The binder, a nanobody, covers a mostly helical surface of a bacterial polymerase nucleotidyl transferase domain-containing protein, where an exposed leucine and a tryptophan lie among glutamates, glutamines and an arginine.

Target sequence: MALKISLPQKSIHELCQRWQITELSAFGSVLRDDFHPNSDIDLLVTFSPTSDWGLLEHIEIQQELESILGRKVDLISKRAIERSQNWIRRQEILSTAQKIYAQQS

Starting nanobody sequence: QVQLQESGGGLVQPGGSLRLSCAASGFTSGILSMYWVRQAPGEGREWVSVIFFGDGTIYYADSVKGRFTIARDNVKNTLYLLMDSLKSDDTAVYYCAAFAVDSRTRKVRRHWGQGTQVTVSS

All structures and all shifts in binding described here come from computation, not experiment. Residues are numbered sequentially along each chain rather than by an antibody scheme, and belong to the binder unless marked as the target's. Each mutant is built on and compared with the parent sequence, the best design up to that point.

The first mutant combines Tyr59Ser in CDR2 with Val108Phe in CDR3. Tyr59 only grazes target Gln63 and Glu66, while Val108 rests against target Arg18 and Trp19 and shares a backbone hydrogen bond with that arginine. Computed binding goes down. No reliable bound structure emerges; a phenyl ring may be too large for the valine's site, but the two substitutions cannot be separated.

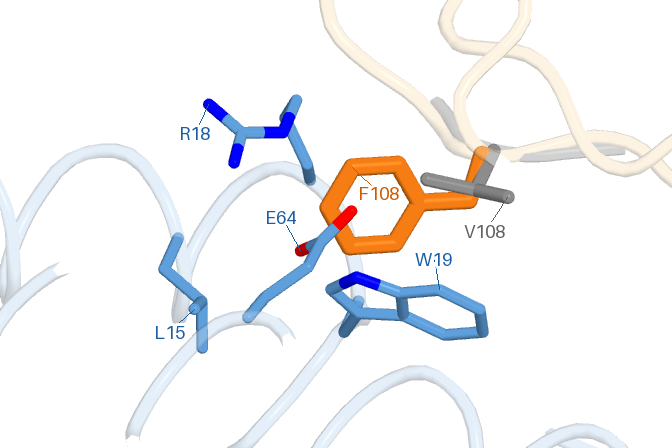
Val108Phe is overlaid on the parent pose near target Arg18 and Trp19, with the old side chain gray, the new one orange and target residues blue. Only one of the repeated predictions is pictured each time, with dashes for its possible hydrogen bonds; a bond that most other predictions lack is treated as absent in the text.

Ser33Lys and Val108Leu alter the same valine and a CDR1 serine that hydrogen-bonds to target Glu60. The pair lowers computed binding, and the nanobody's placement becomes uncertain. Although lysine complements glutamate in charge, it may be too long to replace a short hydroxyl contact, and leucine may fit differently from valine.

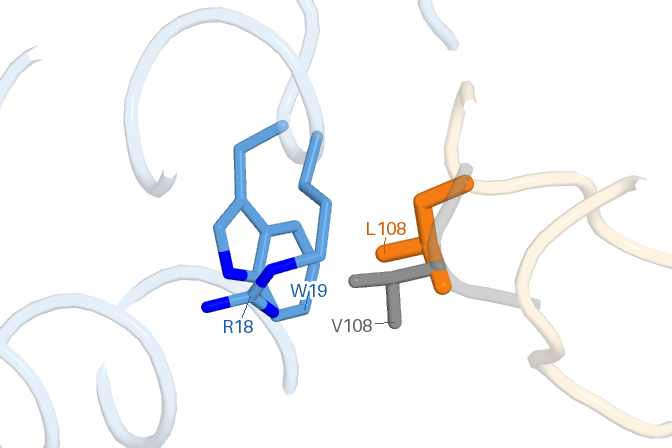
Val108Leu is shown with target Arg18 and Trp19.

Leu32Ala in CDR1 and Arg106Lys in CDR3 replace peripheral residues: Leu32 brushes target Glu60 and Glu64, and Arg106 just reaches target Arg18. Computed binding falls, with no dependable model of the complex. Such faint original contacts do not explain the loss.

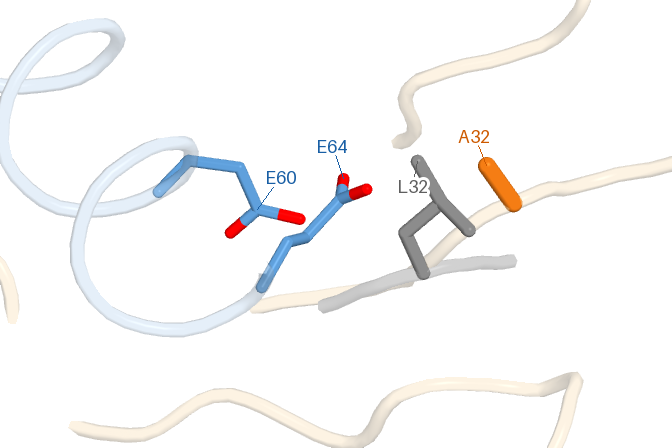
Leu32Ala appears beside target Glu60 and Glu64.

Leu32Thr and Ser33Ile change adjacent CDR1 residues, the first skimming target Glu60 and Glu64 and the second hydrogen-bonded to target Glu60. This mutant has lower computed binding and no well-defined position on the target. Isoleucine lacks a hydroxyl, so loss of the serine's bond is a plausible contributor.

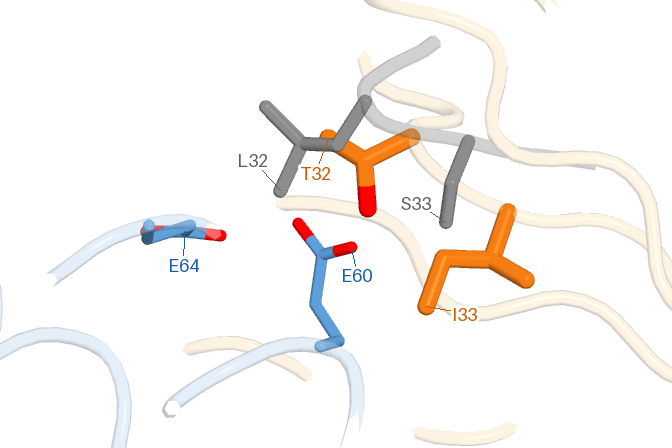
Leu32Thr and Ser33Ile are drawn with target Glu60 and Glu64.

Tyr35His in CDR1 is paired with Asp55Tyr in CDR2. Tyr35 lies against target Leu56 and hydrogen-bonds to its backbone and to target Glu60, while Asp55 hydrogen-bonds to target Gln63. Computed binding is essentially unchanged, and the starting sequence remains the parent. His35 still touches target Leu56, and Tyr55 meets target Ser67. Either the three lost hydrogen bonds are worth little, or the new packing offsets them.

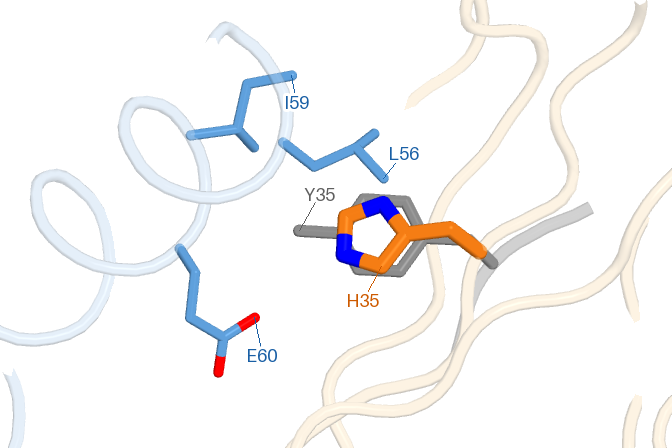
Tyr35His is shown among target Leu56, Ile59 and Glu60.

Phe99Gly removes a CDR3 ring that contacts target Trp19, Leu56, Glu57 and Glu60. Computed binding stays about level, and the substitution is not kept. Gly99 makes no lasting contact, Tyr35 loses both hydrogen bonds, and Arg110 gains one to the backbone of target Asp52. Despite its many neighbours, the phenylalanine seems to offer little net benefit, perhaps because it shields two carboxylates from water without giving them a polar partner.

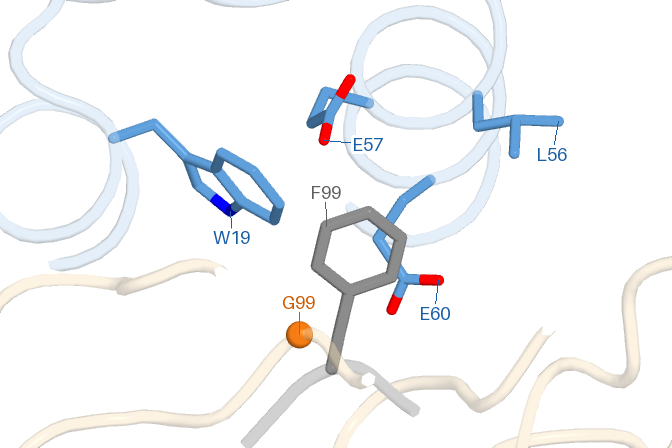
Phe99Gly is shown with target Trp19, Leu56, Glu57 and Glu60.

Phe99Asn puts a small amide in place of the same ring, amid target Trp19, Leu56, Glu57 and Glu60. Computed binding goes up sharply, and this mutant becomes the parent sequence. Asn99 sits against target Glu57 and hydrogen-bonds to it, and Tyr35 trades its earlier hydrogen bonds for one to that glutamate. Leu32 now packs against target Trp19, and Val50 against target Leu56. Because glycine brings no gain, removing bulk is unlikely to be enough; the amide probably satisfies the carboxylate while letting nearby hydrophobic residues settle closer.

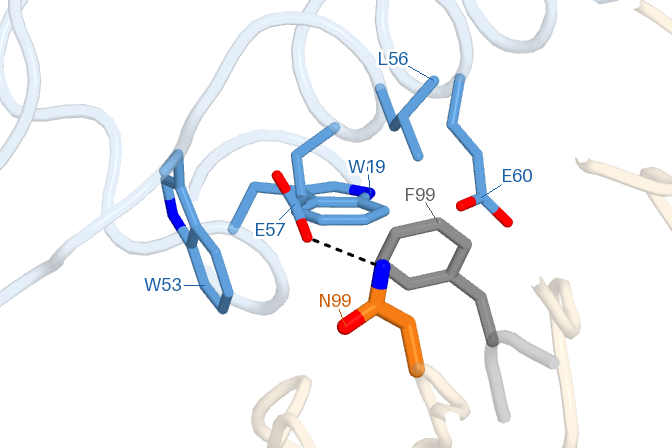
Phe99Asn is drawn with target Trp19, Trp53, Leu56, Glu57 and Glu60.

Ser33Ile is next combined with Phe52Thr. Ser33 bonds to target Glu60, and the CDR2 ring of Phe52 covers target Ile59, Glu60 and Gln63. A large drop in computed binding follows, and the complex cannot be modelled reliably. Removing both a hydrogen bond and a broad packing surface probably loosens the hold on this helix.

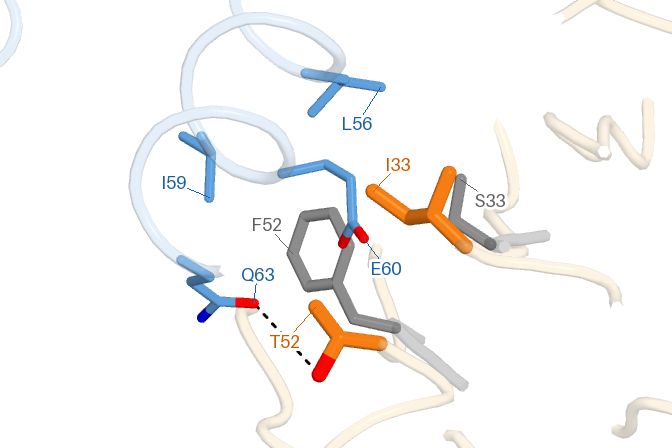
Ser33Ile and Phe52Thr appear with target Leu56, Ile59, Glu60 and Gln63.

Arg110Trp replaces a CDR3 arginine that forms salt bridges with target Asp52 and Glu57, hydrogen-bonds to the aspartate's backbone and leans on target Trp53. Computed binding goes down steeply, leaving no trustworthy bound arrangement. The loss belongs to this substitution alone, most likely because a rigid, neutral indole cannot bridge two acidic groups as a flexible, charged side chain does.

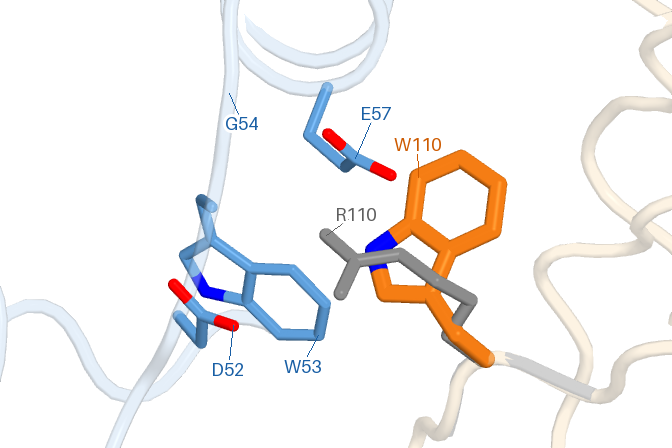
Arg110Trp is overlaid on the parent pose beside target Asp52, Trp53, Gly54 and Glu57.

Arg106Gln and Val108Phe both lie in CDR3. Arg106 hardly reaches target Arg18, whereas Val108 pairs with that residue's backbone and nestles among target Arg18, Trp19 and Trp53. Computed binding is much lower, and the binding geometry is unresolved. Both mutants carrying Phe108 lose ground, which suggests crowding by the ring, though neither isolates it.

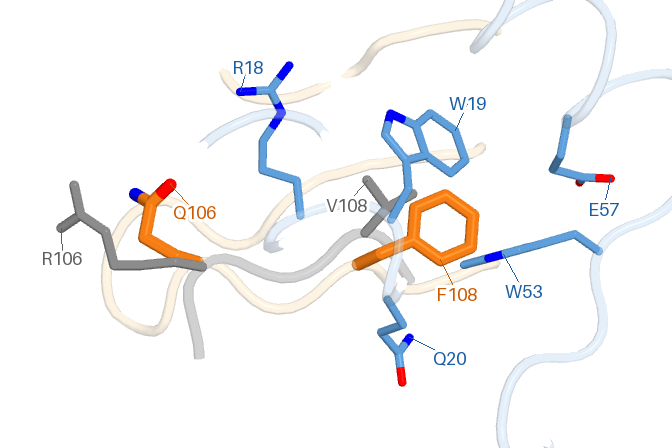
Arg106Gln and Val108Phe are overlaid on the parent pose near target Arg18, Trp19, Gln20 and Trp53.

Lys107Tyr and Val108Glu exchange a lysine lying along target Gln20 and the valine beside target Arg18, Trp19 and Trp53. Together they send computed binding far down. No credible complex is obtained. Burying a carboxylate against two tryptophans is probably costly, and the tyrosine may add to the penalty.

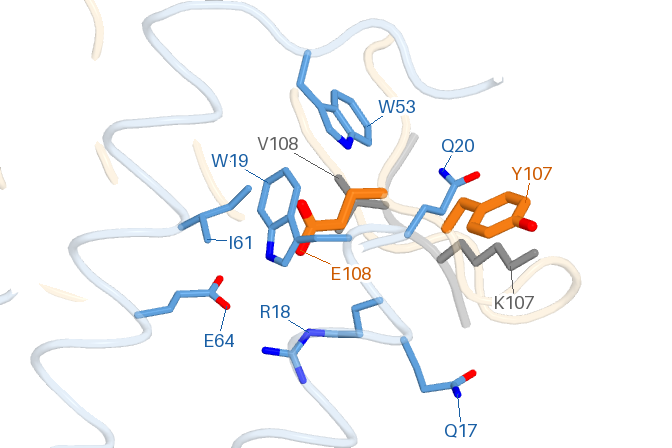
Lys107Tyr and Val108Glu are overlaid on the parent pose near target Arg18, Trp19, Gln20 and Trp53.

Phe52Tyr and Tyr59Phe add one hydroxyl to CDR2 and remove another. Phe52 contacts target Ile59, Glu60 and Gln63, while Tyr59 only skirts target Ile59 and Gln63. Computed binding holds steady, so the parent sequence is retained. Tyr52 hydrogen-bonds to the backbone of target Leu56 and keeps the ring's packing except against target Gln63, possibly an even trade. Phe59 remains marginal.

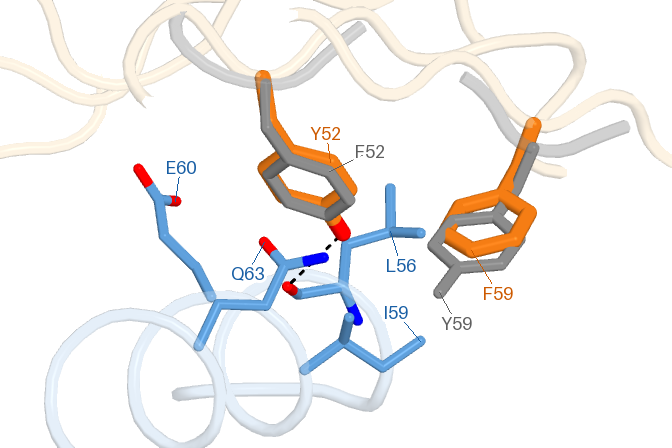
Phe52Tyr and Tyr59Phe are shown with target Leu56, Ile59, Glu60 and Gln63.

Asn99Tyr places an aromatic ring where the asparagine touches and hydrogen-bonds to target Glu57. Computed binding drops heavily, and the nanobody has no clear docked position. Tyrosine can also donate a hydrogen bond, but from much farther out. Together with the phenylalanine and glycine variants, this suggests that the site favors a side chain both short and polar.

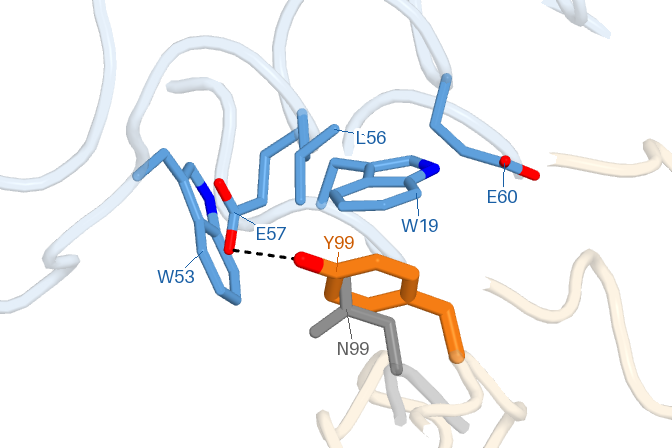
Asn99Tyr appears among target Trp19, Trp53, Leu56, Glu57 and Glu60.

Tyr35Asn and Phe52Trp shrink one aromatic residue and enlarge another. Tyr35 touches target Leu56 and bonds to target Glu57, and Phe52 spans target Ile59, Glu60 and Gln63. The result is a decline in computed binding. Both new residues keep those packing partners, and Asn99 gains a hydrogen bond to target Glu60, but Asn35 makes none to target Glu57. That missing bond may be responsible, as may the bulk of Trp52.

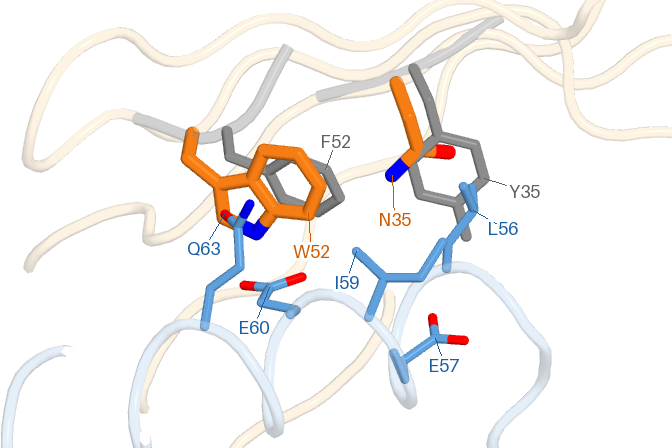
Tyr35Asn and Phe52Trp are drawn with target Leu56, Glu57, Ile59, Glu60 and Gln63.

Tyr35Asn with Arg110His changes two partners of target Glu57, of which the arginine also engages target Asp52 and Trp53. Computed binding falls a long way, and new contacts cannot be assigned with confidence. Histidine is shorter than arginine and mostly neutral, so lost salt bridges probably compound any cost of Asn35.

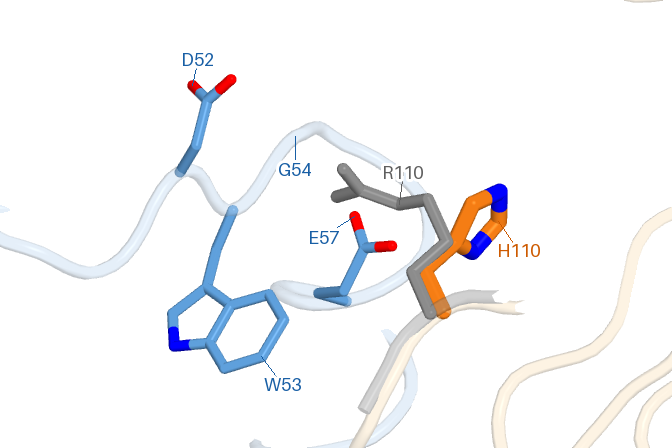
Arg110His is shown beside target Asp52, Trp53, Gly54 and Glu57.

Asp55Thr and Val108Ile act on separate loops. In the current parent sequence Asp55 only grazes target Gln63, and Val108 contacts target Arg18, Trp19 and Trp53. Computed binding goes up, and both substitutions are carried forward. Thr55 hydrogen-bonds to target Gln63 and packs against it, while Ile108 reproduces the valine's contacts, including the backbone bond. Threonine, offering both a hydroxyl and a methyl group, is the likelier source of the gain, though it is not tested alone.

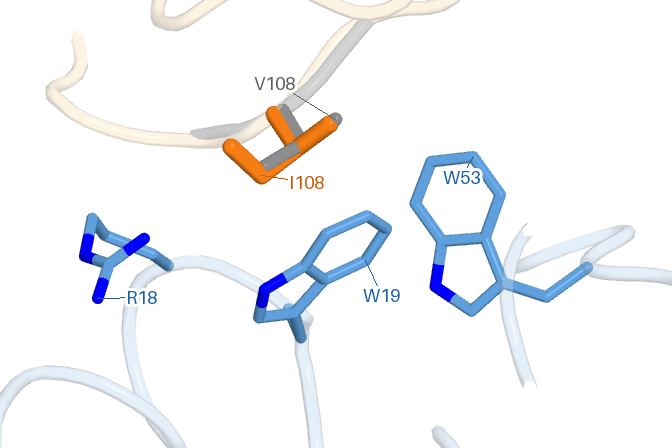
Val108Ile is drawn with target Arg18, Trp19 and Trp53.

Phe53Trp and Thr55Asn replace a CDR2 residue with no persistent target contact and the threonine that engages target Gln63. Computed binding decreases. Trp53 of the binder likewise finds no steady partner, and Asn55 scarcely reaches the glutamine. Loss of the threonine's bond and packing is the simplest explanation, although the tryptophan could affect the loop indirectly.

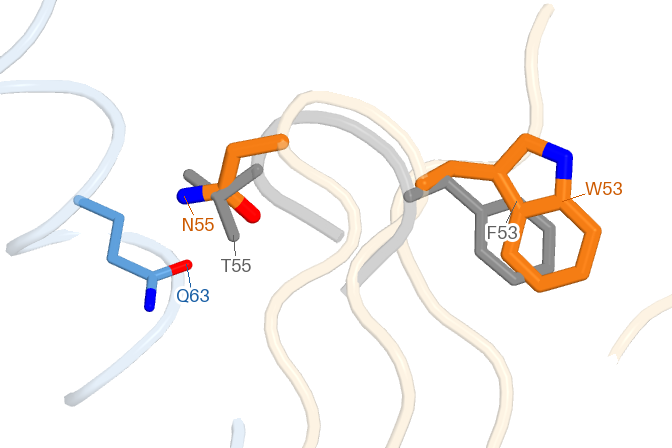
Phe53Trp and Thr55Asn appear with target Gln63.

Val101Asp is combined with Ile108Val, which restores the starting residue. Val101, in CDR3, makes only glancing contact with target Arg18, and Ile108 sits against target Arg18, Trp19 and Trp53. Computed binding rises, making this mutant the parent sequence. Asp101 forms a salt bridge with target Arg18, while Val108 keeps the same packing partners and backbone bond. The new charge pair probably drives the improvement, but a contribution from the smaller valine cannot be excluded.

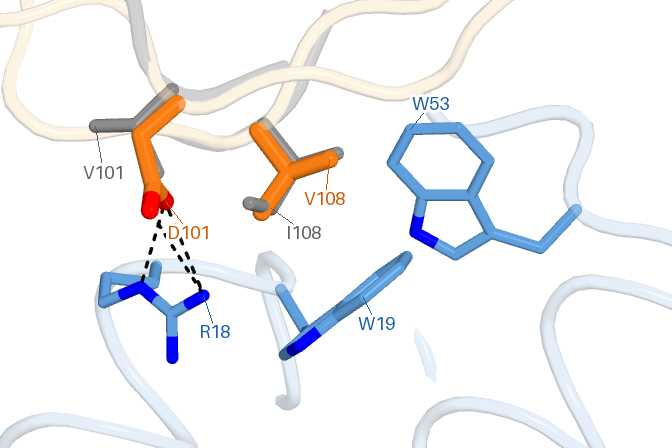
Val101Asp and Ile108Val are shown with target Arg18, Trp19 and Trp53.

Val50Met lengthens a CDR2 side chain that rests on target Leu56. Computed binding goes down. Met50 still touches the leucine, but Thr55 no longer packs against target Gln63, suggesting that the extra length shifts CDR2 on the helix.

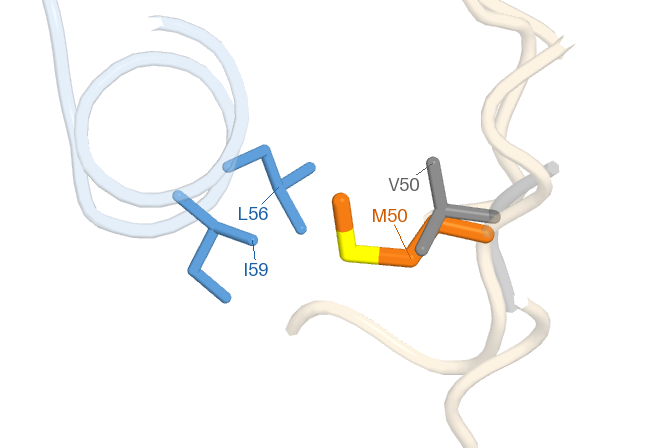
Val50Met is drawn beside target Leu56 and Ile59.

The best design overall carries Asp55Thr, Phe99Asn and Val101Asp. Its computed binding is far above that of the starting nanobody, and its interface is predicted with confidence.

Final nanobody sequence: QVQLQESGGGLVQPGGSLRLSCAASGFTSGILSMYWVRQAPGEGREWVSVIFFGTGTIYYADSVKGRFTIARDNVKNTLYLLMDSLKSDDTAVYYCAANADDSRTRKVRRHWGQGTQVTVSS

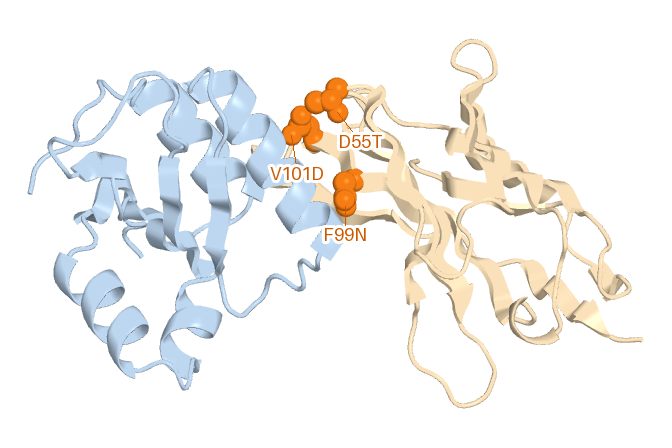
The whole final complex is shown with the target pale blue, the binder pale orange, and the side chains of Thr55, Asn99 and Asp101 as orange spheres.

The predictions favor a binder that surrounds target Glu57 with polar partners: a short amide at position 99, a tyrosine hydroxyl at 35, and an arginine at 110 that also reaches target Asp52. Single substitutions give the firmest support for Asn99 and Arg110. Paired substitutions point, less directly, to an acid at 101 facing target Arg18, threonine at 55 against target Gln63, and serine at 33 bonded to target Glu60.

The favored nonpolar contacts are closely sized. They include valine at 50 on target Leu56, alongside framework Trp47; phenylalanine or tyrosine at 52 over target Ile59 and Glu60; and leucine at 32 on target Trp19. Position 108 suits valine or isoleucine, which pack against target Trp19 and Trp53 while preserving the backbone bond to target Arg18. The predictions argue against aromatic rings at 99, loss of the arginine at 110 and methionine at 50. With less certainty, they also disfavor phenylalanine, leucine or glutamate at 108, larger residues at 33, and removal of the ring at 52.